Scientist: The target is a TipAS antibiotic-recognition domain-containing protein from Eubacteriales, possibly just one domain of it, and the binder is a nanobody.

Target: MGEELLEVLNAAFQAGDPAGDLAQEAVKLHRQWLSYYWHSYSKEAHIGLAQMYVDDERFRAYYDQKQPGTAAFLRDAVLVFAGKKK

Starting nanobody: QVQLQESGGGLVQAGGSLRLSCAASGHTSSIIVVGWFRQAPGKEREFVGAILRYVDMTSYADSVKDRFTISRDNAKNTVYLEMNNLKPEDTAVYYCAALDDFFGDPTRPEAYDYWGQGTQVTVSS

What is the site like?

Colleague: It is mostly helical and rich in aromatics, including the target's Y37, F59 and Y62, with a loop carrying W38, H39 and S40. Numbering is sequential along each chain, with no antibody scheme. All structures and effects here come from comparing computer predictions, and none is measured. Each mutant is compared with the parent, the best design so far.

Scientist: What does T58S do in the binder's CDR2?

Colleague: Computed binding holds steady, so the parent stays. Both residues use their backbone to hydrogen-bond with the target's H39 and S40. Serine adds a bond to S40, with no evident benefit.

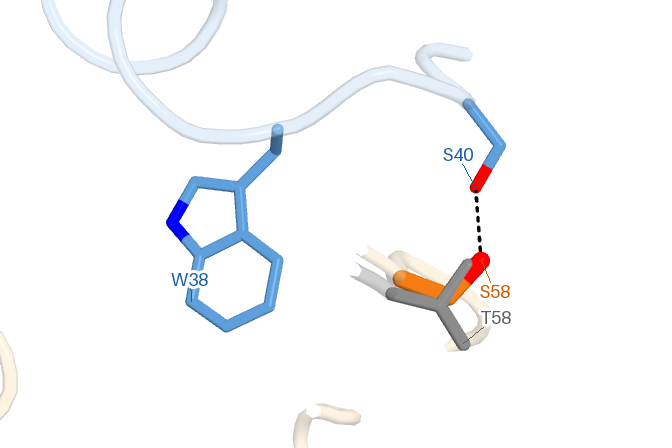
T58S near the target's W38 and S40, with the old side chain gray, the new one orange and target residues blue. Dashes in these pictures mark polar contacts in a single prediction; the text follows the consensus of the predictions, so the two can differ.

Scientist: And F103Y, in CDR3?

Colleague: The predicted effect is neutral, and F103 stays. Phenylalanine rests against the target's W33, F59, Y62 and Y63. Tyrosine gives up F59 and hydrogen-bonds to Y63, perhaps an even trade.

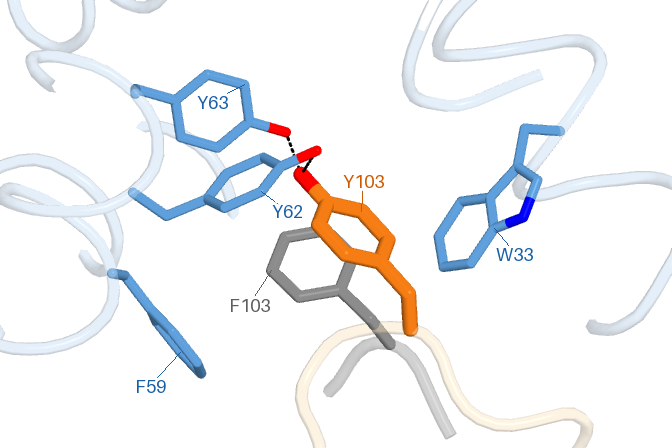
F103Y beside the target's W33, F59, Y62 and Y63.

Scientist: What about A50M with L52A, in CDR2?

Colleague: That mutant is expected to be a weaker binder and is dropped. Both original residues touch the target's W38, whereas the mutant has no reliable pose. Crowding at 50 or lost packing at 52 could be responsible.

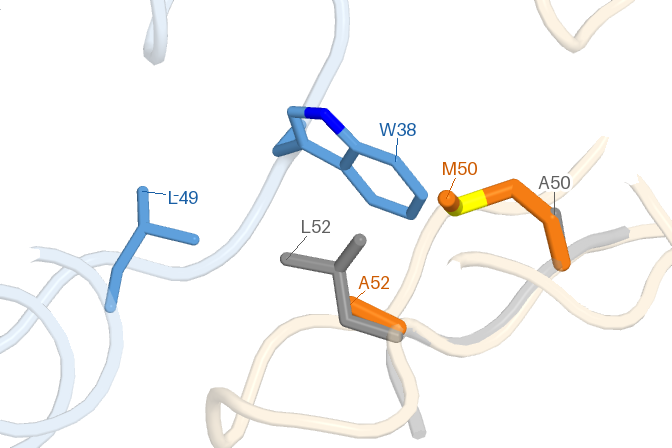
A50M and L52A laid onto the parent's pose, near the target's W38 and L49.

Scientist: Suppose F103D puts a charge in CDR3.

Colleague: Computed binding hardly moves, and the parent stands. Aspartate only grazes the target's W33, abandoning the aromatic packing, so that ring apparently contributes little.

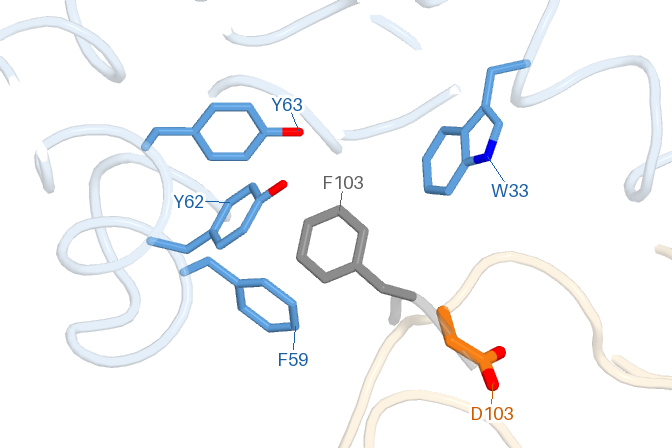
F103D with the target's W33, F59, Y62 and Y63.

Scientist: How does S59R fare in CDR2?

Colleague: The predicted effect is positive, making this the new parent. Like serine, arginine bonds to the backbone of the target's Y37 and touches W38. It also packs and hydrogen-bonds with H39, so its longer reach probably explains the gain.

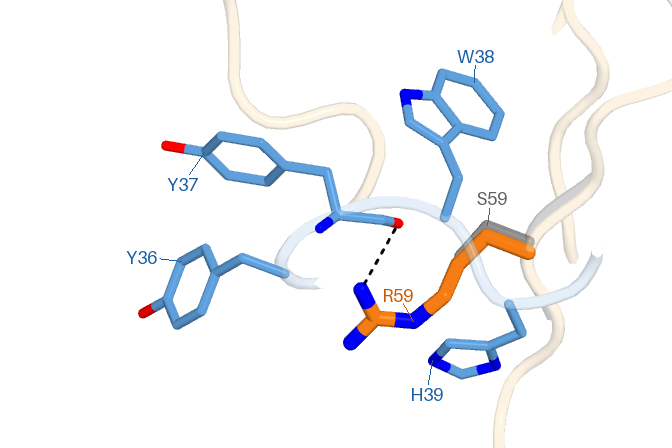
S59R beside the target's Y36, Y37, W38 and H39.

Scientist: And T58S on this parent?

Colleague: Computed binding is about the same, so T58 stays. Both residues make the same bonds to the target's H39 and S40, suggesting that threonine's methyl group matters little.

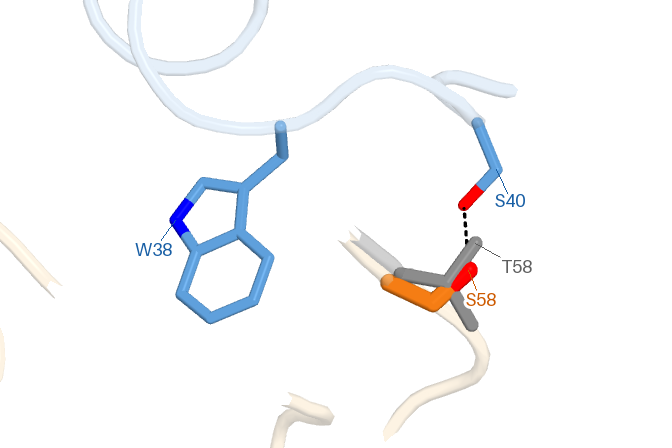
T58S near the target's W38 and S40.

Scientist: What happens with I51R, also in CDR2?

Colleague: Computed binding goes up, and R51 is carried forward. Either side chain barely brushes the target's W38, so the contacts don't explain it.

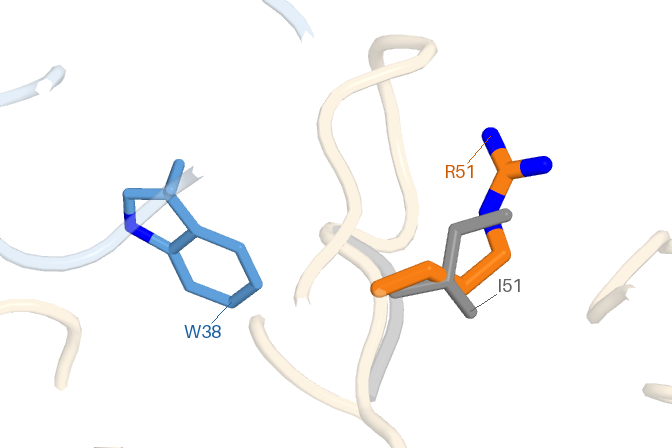
I51R near the target's W38.

Scientist: Take I32V in CDR1 with F102G in CDR3.

Colleague: The predicted effect is negative, so neither is kept. Valine retains the target's F59 but loses M52. Glycine gives up packing against the target's W33, Y53 and F59. Both remove hydrophobic surface, a plausible cost that I can't divide between them.

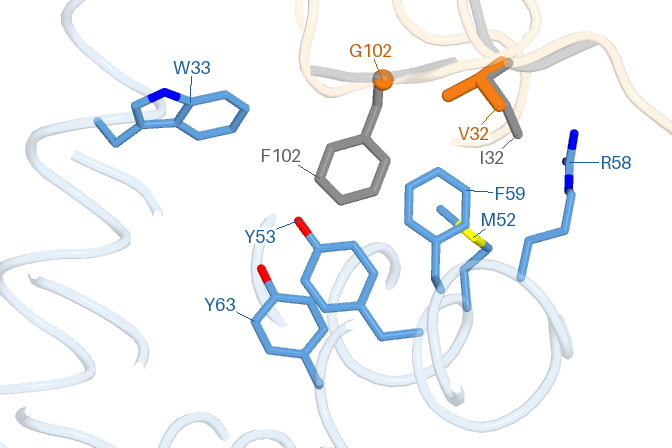
I32V and F102G among the target's W33, M52, Y53, R58, F59 and Y63.

Scientist: And V33I in CDR1 with F102I?

Colleague: This mutant is expected to be a stronger binder and becomes the parent. I33 meets the target's W38, as valine does. I102 keeps the target's F59 and swaps W33 and Y53 for R58 and Y62. Either branched side chain may fit more snugly.

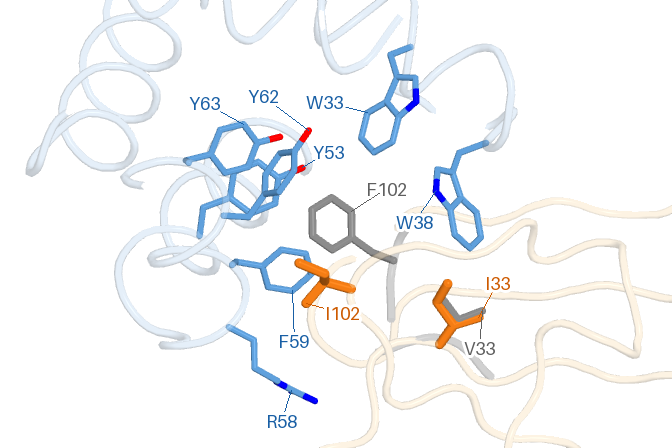
V33I and F102I among the target's W33, W38, Y53, R58, F59, Y62 and Y63.

Scientist: What about L52N with I102F?

Colleague: Computed binding goes down sharply, and the parent stays. The parent's contacts with the target's W38, R58, F59 and Y62 give way to an uncertain pose. Earlier parents tolerate F102, so I suspect polar asparagine beside W38, though it isn't tested alone.

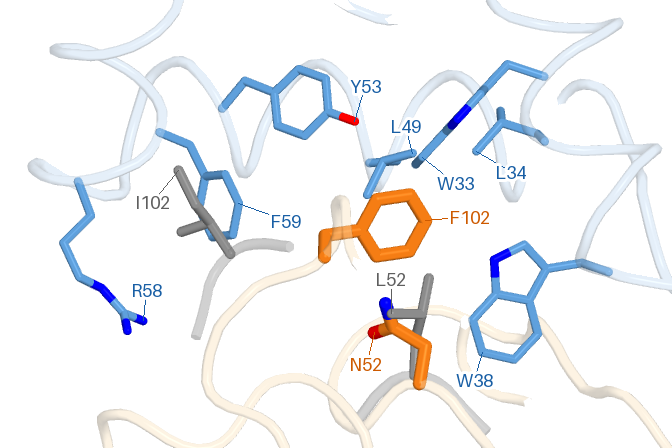
L52N and I102F with the target's W33, L34, W38, L49, Y53, R58 and F59.

Scientist: And R59P with I102N?

Colleague: The predicted effect is strongly negative, so both are discarded. No dependable pose emerges. Proline cannot reproduce arginine's bonds to the target's Y36, Y37 and H39, and asparagine may suit the patch around F59 poorly.

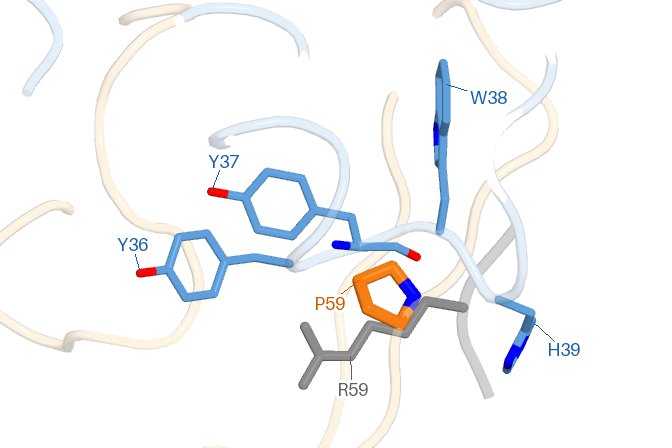
R59P beside the target's Y36, Y37, W38 and H39.

Scientist: How about S30N in CDR1 with I102E?

Colleague: The mutant is expected to be a weaker binder and isn't kept. N30 touches the target's R58 but loses serine's backbone bond to it. E102 leaves the target's R58, F59 and Y62 for W33, Y53 and Y63, hydrogen-bonding to both of those tyrosines. The new bonds may not repay the cost of burying a charge.

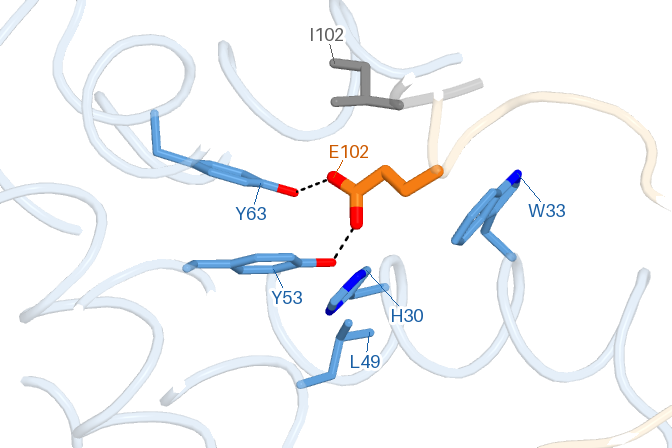
I102E near the target's H30, W33, L49, Y53 and Y63, with the old binder laid onto the new pose.

Scientist: What does L52M do together with P106L in CDR3?

Colleague: Computed binding goes down, leaving the parent in place. Methionine keeps the target's W38 and adds its L49 and M52. Proline touches the target's Y37 and W38, but leucine holds only W38. The binder's I102 also shifts, so CDR3 may be settling differently.

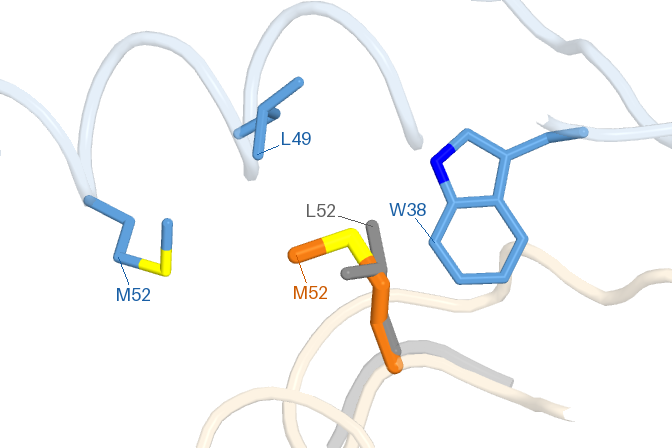
L52M beside the target's W38, L49 and M52.

Scientist: And I32L with D105Y in CDR3?

Colleague: The predicted effect is negative, and both are dropped. Leucine keeps the target's F59 while trading R58 for M52. Tyrosine meets the target's Y37, as aspartate does. These contacts offer no clear cause.

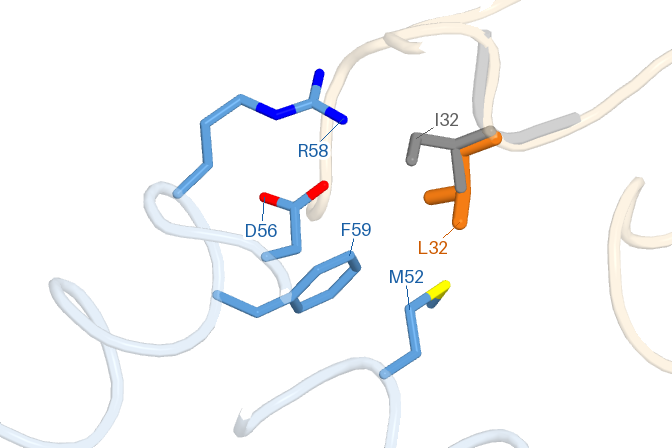
I32L near the target's M52, D56, R58 and F59.

Scientist: What about P106N alone?

Colleague: It is expected to be a much weaker binder, so proline stays. Asparagine scarcely reaches the target's Y37 and W38, and the binder's R59 loses its bond to Y37. Proline's rigid, nonpolar ring probably both packs against those aromatics and shapes the loop.

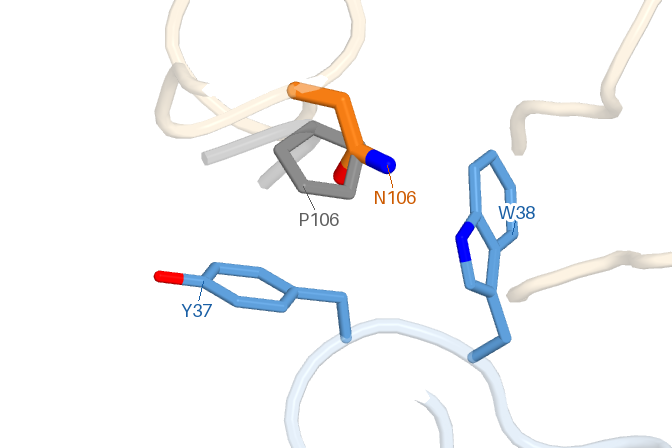
P106N beside the target's Y37 and W38.

Scientist: Suppose R51I restores the isoleucine.

Colleague: Computed binding goes down, so R51 remains. Again neither residue does more than graze the target's W38. The preference for arginine is consistent but unexplained.

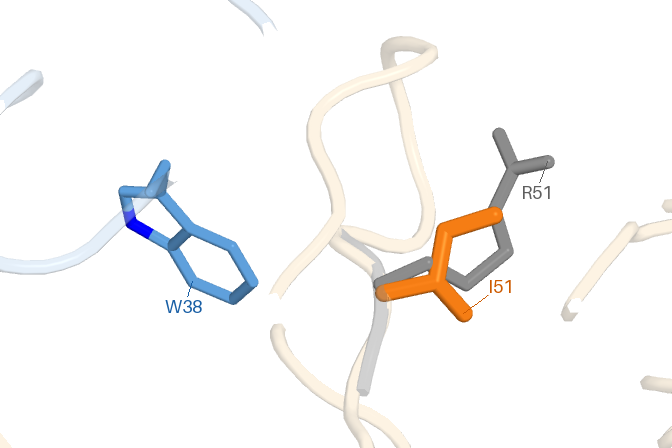
R51I near the target's W38.

Scientist: And L52M with Y54K, both in CDR2?

Colleague: The predicted effect is positive, and this becomes the parent. Flexible methionine adds the target's L49 to W38, while lysine gives up tyrosine's contact with the target's M52 and finds no lasting partner. The extra packing may help, though neither mutation is isolated. It also suggests that P106L is behind the earlier pair's loss.

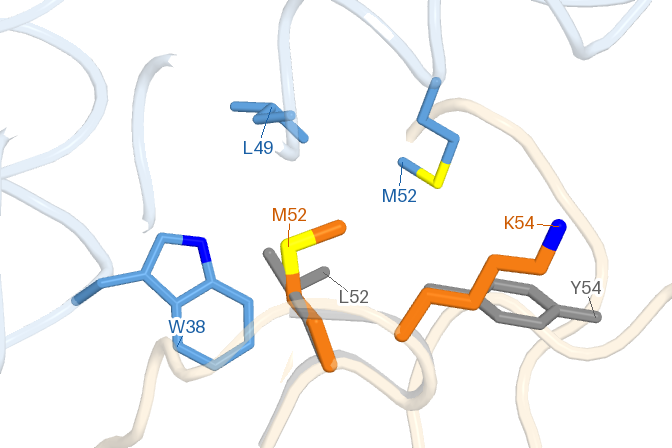
L52M and Y54K with the target's W38, L49 and M52.

Scientist: What if R59S brings back serine?

Colleague: Computed binding goes down, and arginine stays. Serine retains the target's Y37 and W38 but loses H39 and the bond to Y36's backbone, which supports the value of arginine's reach.

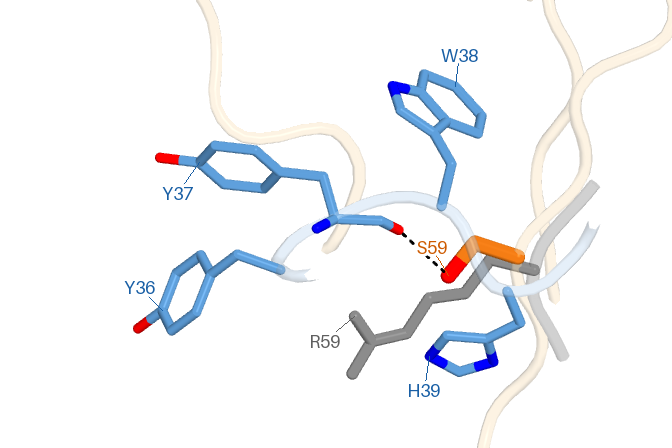
R59S beside the target's Y36, Y37, W38 and H39.

Scientist: And I32S with T58S?

Colleague: That mutant is expected to be a weaker binder and is set aside. The binder's S58 preserves threonine's bonds, but S32 loses the packing against the target's F59. Since T58S alone is neutral on earlier parents, I32S is the likelier cause.

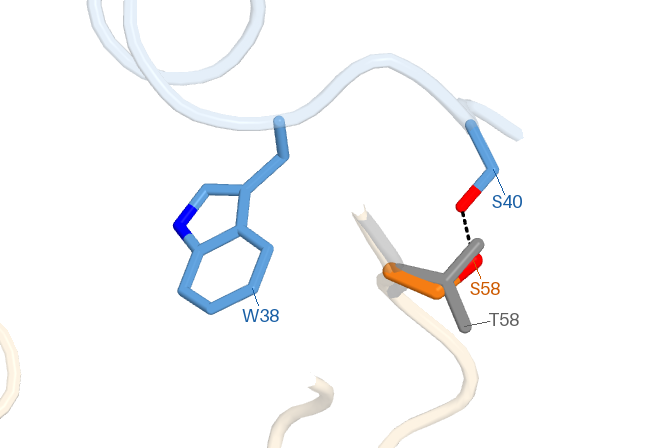
T58S near the target's W38 and S40.

Scientist: Which design comes out best overall?

Colleague: The one carrying V33I, I51R, L52M, Y54K, S59R and F102I. It is expected to be a far stronger binder than the start, with moderate confidence in the predicted interface.

Final nanobody: QVQLQESGGGLVQAGGSLRLSCAASGHTSSIIIVGWFRQAPGKEREFVGARMRKVDMTRYADSVKDRFTISRDNAKNTVYLEMNNLKPEDTAVYYCAALDDIFGDPTRPEAYDYWGQGTQVTVSS

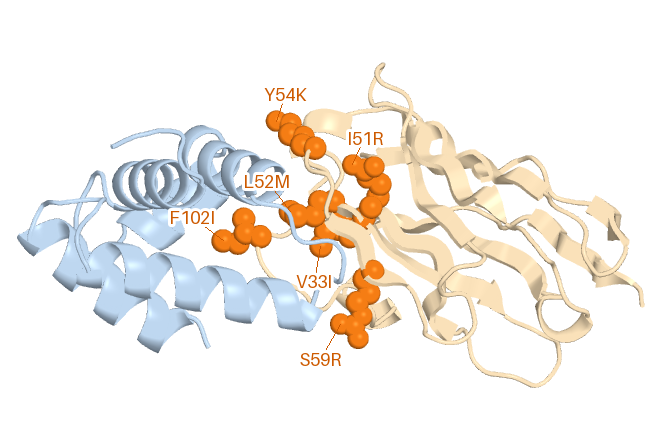
The final complex, with the target pale blue, the binder pale orange and side chains that differ from the start as orange spheres.

Scientist: So what does this target want from a binder?

Colleague: The predictions favor nonpolar packing around the target's W38, supplied by the binder's I33, M52, M57 and P106, and against the target's F59, supplied by I32 and I102. They favor arginine at binder position 59, reaching the target's H39 and nearby backbone, and at 51, for unclear reasons. Binder position 58 bonds to the target's H39 and S40 with either threonine or serine, and 103 tolerates even aspartate.

They disfavor replacing the binder's P106 or shortening R59. Small or polar residues at binder positions 32, 52 and 102 also look worth avoiding, though that evidence comes only from paired mutations.